# Fitting a minibinder to a Halobacteriales metal-binding protein

The target is a metal-binding protein from Halobacteriales, or possibly one domain of it: MRKQELIHVHELLAAVERFCECELGVRVDAPEYESMRVRPHAIHAAKARHETAVFHLAETIDEAMTDAVATEKPAPEMAAD

Our starting design is a 72-residue minibinder: MSLEEIKEILLKLGPKEIVKFLIEEVSPEEFIEILSNDEGKDYILKAFKDNKEAAKELIKAIKKHLEKVIKQ

Co-folded model of the target and the binder:
């Protein structure tokens, strides 16, 4: 993958995280990602740093969504949900 | 398949069909390219606004494709 494409993916995941919180109401806590201090537009940061940040963020979002869906999966007999 | 054709197909699909289409019919490179475009990203995310289950599946698909593209 080219570095430019990886940076675009990093931007995508930041937008997905924001979407989960703002539109779905799912809290995404990414302390390992945040500790790296690598923003999507950090064009001078090494490709490997963007790659690591992308994997941390993607994993954290996946876990947050998995937990959120698990909380909602039982459909009660009443019209809840 | 061109990116424009993929976008037109996505406009006709609901959230679960979008995830299935992106996983089954779109290459990893095309998938990332569509989502890297602001218009495609916004459209796809808005389709999942009220469907956490489908959004989870989209996120798993994104993660899976990233692993394939980056490892190559």
């Amino acid at each position: 993958m080219r570095k430019q494409e990886l940076i675009h993916v990093h931007e995508l995941l930041a937008a997905v995280e924001r979407f989960c919180e703002c539109e779905l109401g799912v809290r995404v806590d990414a302390p390992e990602y945040e500790s790296m201090r690598v923003r999507p537009h950090a064009i001078h940061a090494a490709k490997a740093r963007h790659e690591t940040a992308v994997f941390h963020l993607a994993e954290t979002i996946d876990e947050a969504m998995t937990d959120a869906v698990a909380t909602e999966k039982p459909a009660p007999e009443m019209a809840a949900d | 398949m061109s990116l424009e054709e993929i976008k037109e197909i996505l406009l006709k699909l609901g959230p679960k069909e979008i995830v299935k289409f992106l996983i089954e019919e779109v290459s990893p490179e095309e998938f990332i390219e569509i989502l890297s475009n602001d218009e495609g990203k916004d459209y796809i995310l808005k389709a999942f606004k009220d469907n956490k289950e489908a959004a989870k599946e989209l996120i798993k698909a994104i993660k899976k494709h990233l692993e394939k593209v980056i490892k190559q």

The site on the target is mostly helical. Val9, Leu12, Leu13, Val16, Phe19, Phe55, Ile61 and Met65 form a hydrophobic surface, with acidic residues such as Glu23, Glu59 and Asp62 alongside. The binder lays its helix 5 across this surface, supported by helices 3 and 4.

Every structure and every change in binding here is computed, and none is measured. We compare each mutant with the parent, meaning the best design so far.

## Helices 4 and 5

Take L45R, K56F and K63R together. The binder's Leu45 rests on target Val16 and Phe19, its Lys56 lies against target Met65, Thr66 and Val69, and its Lys63 forms salt bridges with target Glu59 and Asp62. Is this mutant likely to gain or lose affinity?

It is predicted to lose a great deal, and no reliable binding arrangement emerges. Putting a charged arginine on a hydrophobic patch is a plausible cause, but we cannot separate the three swaps. We keep the starting design.

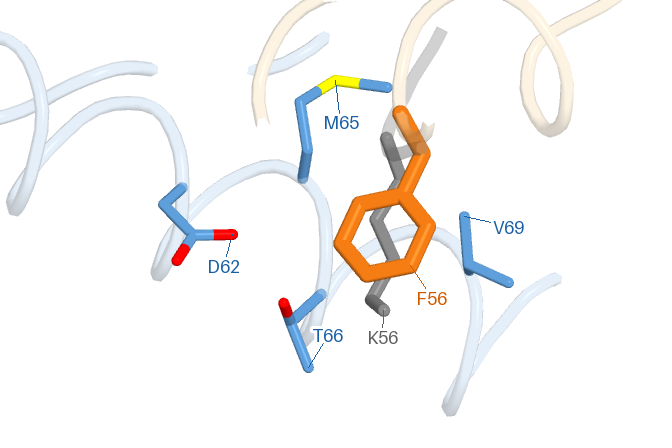
K56F beside target Asp62, Met65, Thr66 and Val69, with the old side chain gray, the new one orange and target residues blue. The close-ups each come from a single predicted structure, whose polar contacts are dashed; the text counts only contacts that most of the models share.

Now try F48A, D50N and L66I. In the binder, Phe48 grazes target Phe19 and Leu24, Asp50 sits in a loop with no lasting contact, and Leu66 presses on target Val9 and Leu13. Where does this mutant land relative to the parent?

Above it in predicted binding, so it becomes the parent. The new residues keep the old contact pattern. Elsewhere, binder Lys49 gains target Phe19 and binder Lys63 gains target Ala58, while some packing on target Val16, Asp62 and Glu72 is lost. The helices may settle differently, though no single swap can claim the credit.

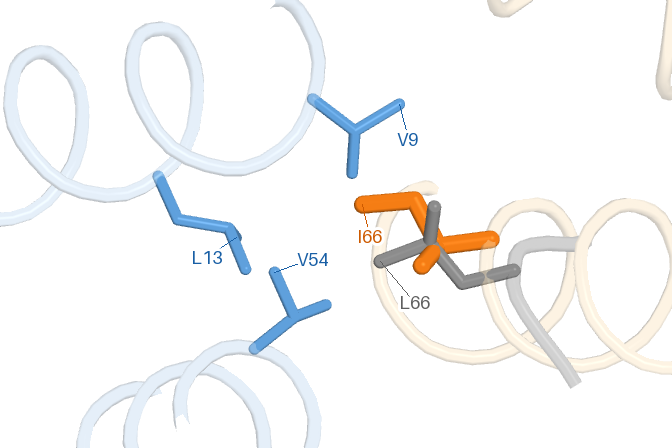
L66I beside target Val9, Leu13 and Val54.

The binder's Ile59 nestles among target Val16, Ile61 and Met65. What effect should we expect from I59Y alone?

It is expected to diminish binding sharply, and the binder can no longer be placed with confidence. Tyrosine's large ring and polar hydroxyl probably do not fit this hydrophobic pocket. Isoleucine stays.

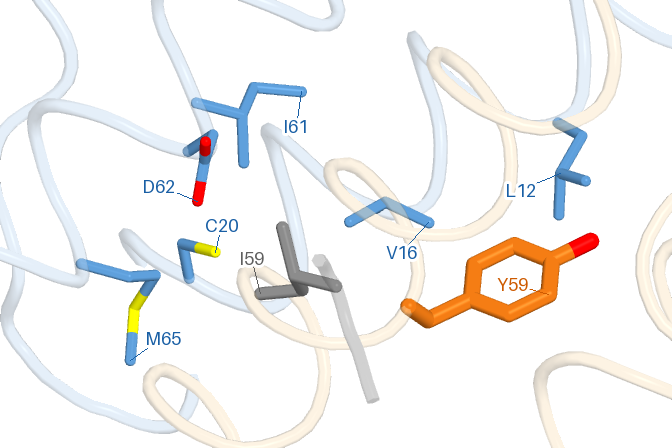
I59Y laid onto the parent's pose, among target Leu12, Val16, Ile61 and Met65.

Return to binder Lys56, lying along target Met65, Thr66 and Val69. What is the predicted effect of K56H?

Neutral. Histidine keeps that packing and adds hydrogen bonds to target Asp62 and Thr66, while binder Ala55 picks up target Leu24. The new bonds may only repay the cost of taking polar groups out of water. The parent is unchanged.

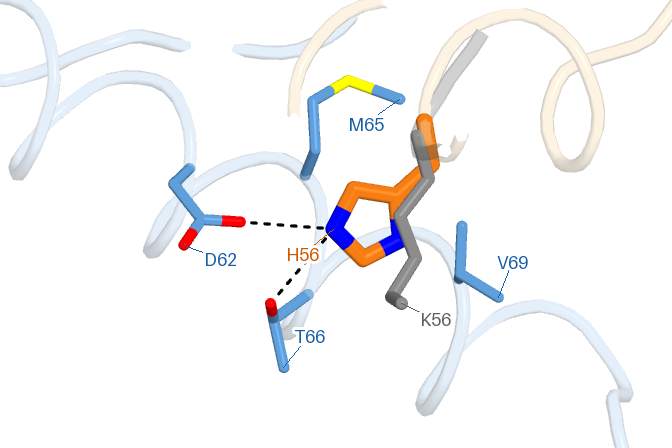
K56H beside target Asp62, Met65, Thr66 and Val69.

## Toward the C-terminus of helix 5

Suppose we make K56W, I62Y, I66W and E67Y at once. Binder Lys56 lies by target Met65, binder Ile62 brushes target Leu12, Leu13 and Val16, binder Ile66 meets target Val9 and Leu13, and binder Glu67 leans on target Phe55. Is affinity likely to rise or fall?

It is predicted to fall steeply, with no dependable model of the complex. Four aromatic rings probably demand more room than this face offers, although we cannot say which matters most. We discard them all.

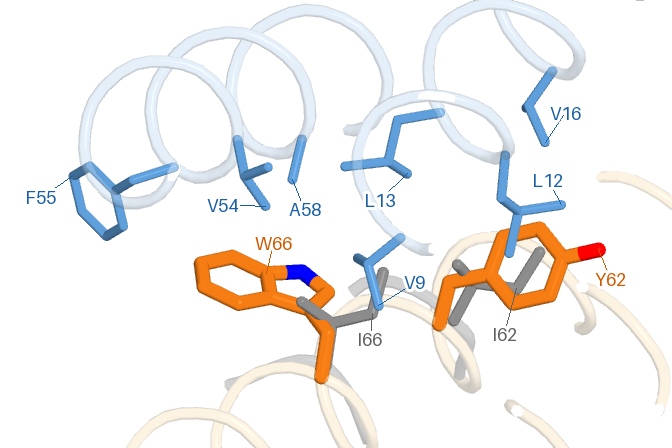
I66W and I62Y among target Val9, Leu12, Leu13, Val16, Val54 and Phe55.

The binder's Ile70 touches target Met1, Leu6, Glu51 and Phe55. Where does I70L stand against the parent?

Below it in predicted binding. Leucine holds target Met1 and Phe55 but loses Leu6 and Glu51. The two side chains are isomers, so the position of the branch seems to matter here. We retain isoleucine.

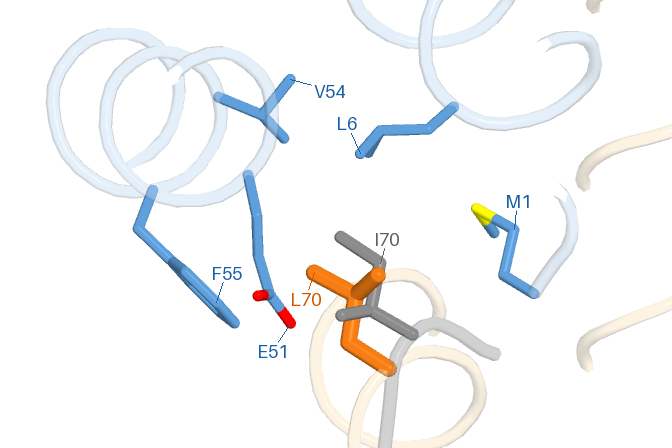
I70L beside target Met1, Leu6, Glu51, Val54 and Phe55.

## The flanking helices

Consider L3K, E8K, L35F and K64I. Of these binder residues, only Leu35 has a steady partner, target Leu12. What is the expected effect on binding?

Binding is expected to weaken, so the parent stands. Binder Phe35 only skims target Leu12. Some packing appears elsewhere, but binder Lys49, Lys63 and Ile70 lose theirs against target Phe19, Glu59 and Met1, respectively. The rigid ring may sit poorly and shift the binder, though the other swaps could contribute.

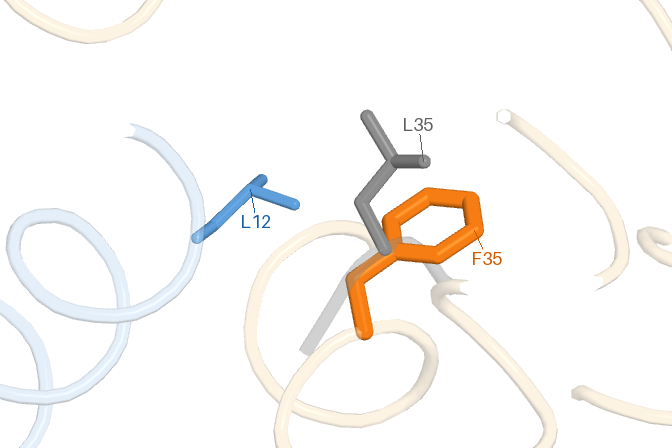
L35F beside target Leu12.

On binder helix 4, Lys41 lies against target Leu12 and Ala15, Leu45 touches target Phe19, and Lys49 both touches that ring and pairs with target Glu23. Is the predicted effect of K41A, L45I and K49E positive, negative or neutral?

Strongly negative, and we keep none of them. Binder Ile45 adds target Val16, and helix 5 gains some packing, but binder Ala41 and Glu49 hardly reach the target and the salt bridge is gone. The lysines may matter for their long hydrocarbon stems as well as their charge.

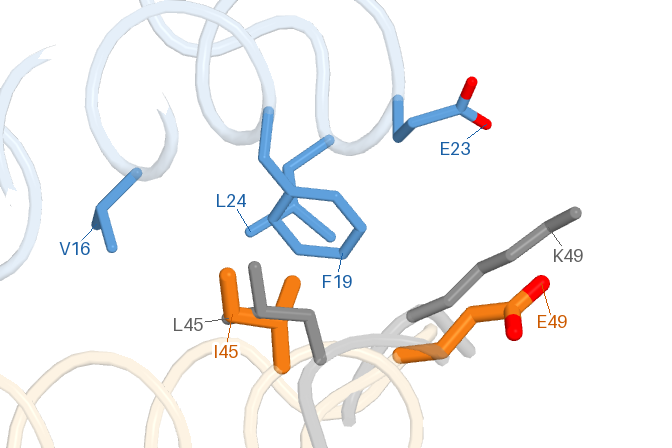
L45I and K49E beside target Val16, Phe19, Glu23 and Leu24.

## Along helix 5

Binder Ile66 sits against target Val9 and Leu13. Does I66Q stand to gain or lose affinity?

The prediction is a large loss, with no convincing bound position. This swap comes alone, so we can assign the effect to it. Most likely, glutamine's amide finds no hydrogen-bond partner among hydrophobic neighbors. Isoleucine remains.

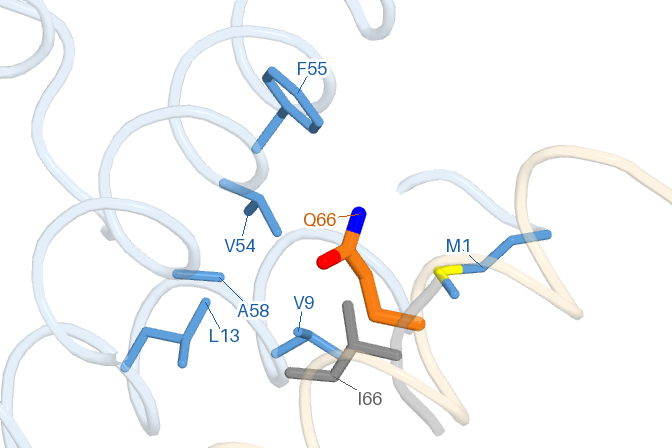
I66Q among target Val9, Leu13, Val54, Phe55 and Ala58.

Next come E53K, K56M and V69R. Binder Glu53 grazes target Val69, binder Lys56 lies on target Met65, Thr66 and Val69, and the binder's own Val69 touches target Met1. Does the mutant land above, below or level with the parent?

Below it in computed binding, so we set it aside. Yet methionine keeps the old packing, binder Arg69 holds target Met1 while pairing with target Glu5, and binder Lys60 gains a salt bridge to target Asp62 and a hydrogen bond to target Thr66. The contacts do not explain this result.

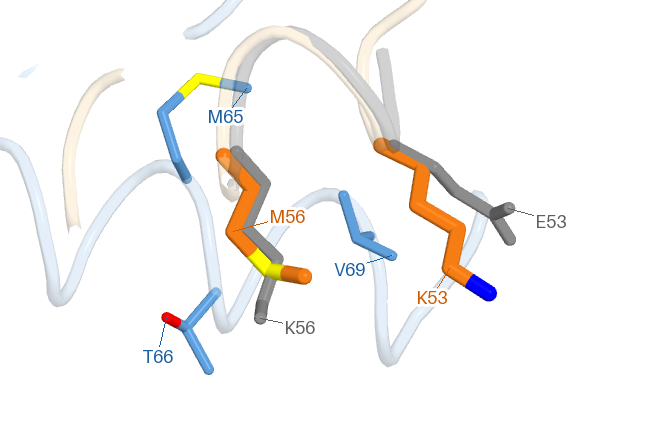
K56M and E53K beside target Met65, Thr66 and Val69.

## Helix 3 and the patch around target Met65

Binder Leu35 rests on target Leu12, binder Ser36 just reaches target His8, and binder Lys56 still spans target Met65, Thr66 and Val69. What should we expect from L35M, S36T and K56A?

They are expected to enhance binding greatly, and this is our new parent. Binder Met35 keeps target Leu12, while binder Thr36 engages target His8, Val9 and Leu12. Binder Ala56 touches only target Met65, and target Asp62 gains packing from binder Ile59 and a salt bridge from binder Lys60. Threonine's extra methyl may fill a gap while alanine lets helix 5 settle, but their shares are unknown.

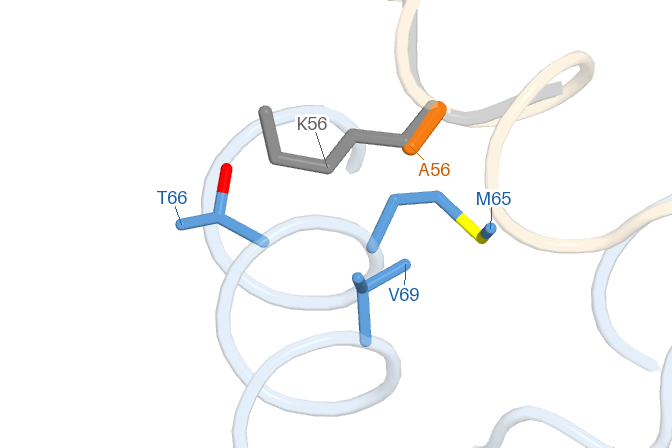
K56A beside target Met65, Thr66 and Val69.

Now make I32L, K52L, I59T and K71N. In the binder, Ile32 brushes target Val9, Lys52 touches target Val26, Ile59 meets target Val16, Ile61, Asp62 and Met65, and Lys71 has no regular partner. Which word describes the predicted effect?

Positive, and all four swaps carry forward. Binder Leu52 now lies on target Ala68 and Val69, while binder Thr59 retains target Ile61 and Met65. Binder Leu32 and Asn71 only graze target Met1 and Phe55, respectively. The new hydrophobic contact at position 52 may help, and threonine, compact and branched like isoleucine, apparently fits where tyrosine does not.

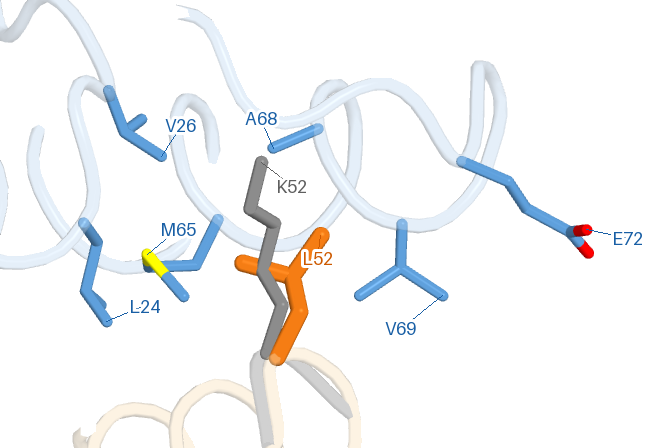
K52L among target Leu24, Val26, Met65, Ala68, Val69 and Glu72.

## The middle of helix 5 and the acidic edge

Binder Ala56 touches target Met65, binder Lys63 lies over target Ala58 and pairs with target Glu59 and Asp62, and binder Ile66 meets target Val9, Leu13 and Val54. Are A56K, K63E and I66F likely to raise or lower affinity?

They are predicted to lower it drastically, leaving no trustworthy pose, so the parent stays. Glutamate would face two acids, phenylalanine may crowd its pocket, and lysine undoes a swap from a favorable set. Any of these could contribute.

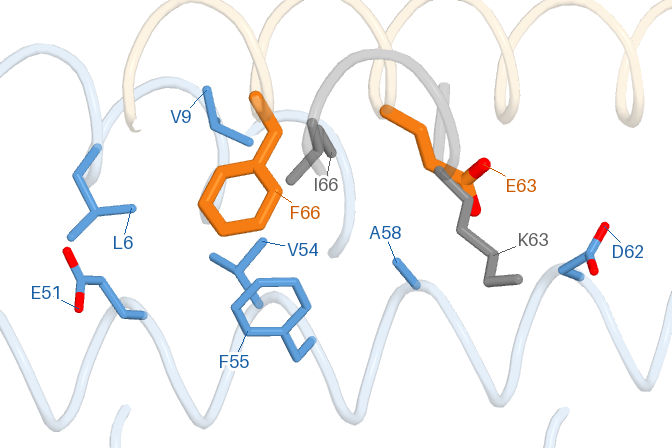
I66F and K63E beside target Val9, Val54, Phe55, Ala58 and Asp62.

The binder's His65 makes no sustained contact with the target. Where does H65N land relative to the parent?

Above it in predicted binding, and we adopt it. Asparagine makes no sustained contact either, and binder Ile70 loses its touch on target Leu6. An effect within the binder is possible, but the interface offers no explanation.

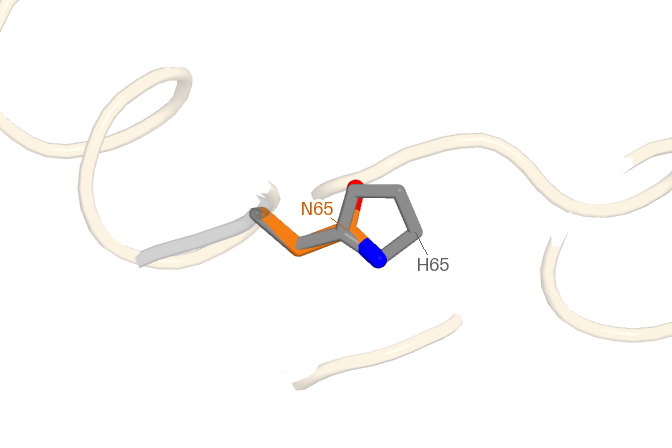
H65N, with no target residue near enough to draw.

Binder Lys60 forms a salt bridge with target Asp62. What is K60E expected to do to binding?

It is expected to have essentially no effect, and we keep lysine. Glutamate loses the bridge but still lies against target Asp62. Perhaps surrounding water screens these charges enough that the pairing contributes little.

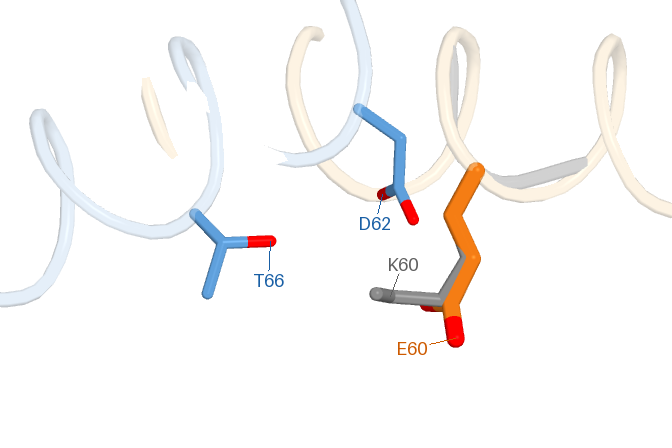
K60E beside target Asp62 and Thr66.

Take I62A, K63E and I70S. Binder Ile62 lightly touches target Leu12, Leu13 and Val16, binder Lys63 pairs with target Glu59 and Asp62, and binder Ile70 rests on target Met1, Glu51 and Phe55. What is the predicted effect?

Negative, and heavily so, with no reliable placement of the binder. Trimming two hydrophobic side chains while turning an acid toward acids probably costs both packing and attraction, though the causes are entangled. We drop these swaps.

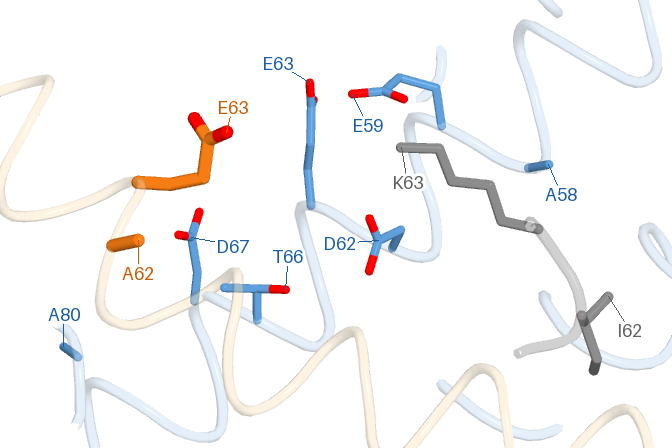
K63E and I62A laid onto the parent's pose, near target Ala58, Glu59, Asp62 and Glu63.

## The whole interface

The best design carries I32L, L35M, S36T, F48A, D50N, K52L, K56A, I59T, H65N, L66I and K71N. It has a confidently modelled interface and is predicted to bind far better than the start.

Its sequence is: MSLEEIKEILLKLGPKEIVKFLIEEVSPEEFLEIMTNDEGKDYILKAAKNNLEAAAELTKAIKKNIEKVINQ

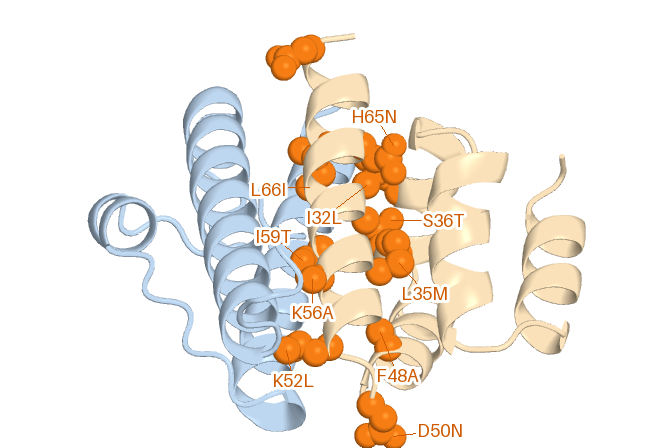
The final complex, with the target pale blue, the binder pale orange and side chains that differ from the start as orange spheres.

So what does this target want? The predictions favor closely fitting side chains along binder helix 5. Single swaps support isoleucine at 66, against target Val9, Leu13 and Val54, and at 70, against target Met1, Glu51 and Phe55. Binder position 59 suits something compact, isoleucine or threonine, beside target Ile61 and Met65.

With less certainty, because the swaps come in groups, they favor binder Met35 and Thr36 around target Leu12, binder Leu52 on target Ala68 and Val69, and a small alanine at 56. They also favor keeping binder Lys41, Leu45 and Lys49 along helix 4, and binder Lys63 facing target Glu59 and Asp62. The charge at binder position 60 seems to matter little.

The predictions argue against tyrosine at binder position 59, glutamine at 66 and leucine at 70, and probably against aromatic rings at 66 and acids at 49 or 63. Added hydrogen bonds and salt bridges do not by themselves ensure better predicted binding, so look first at how each side chain fits.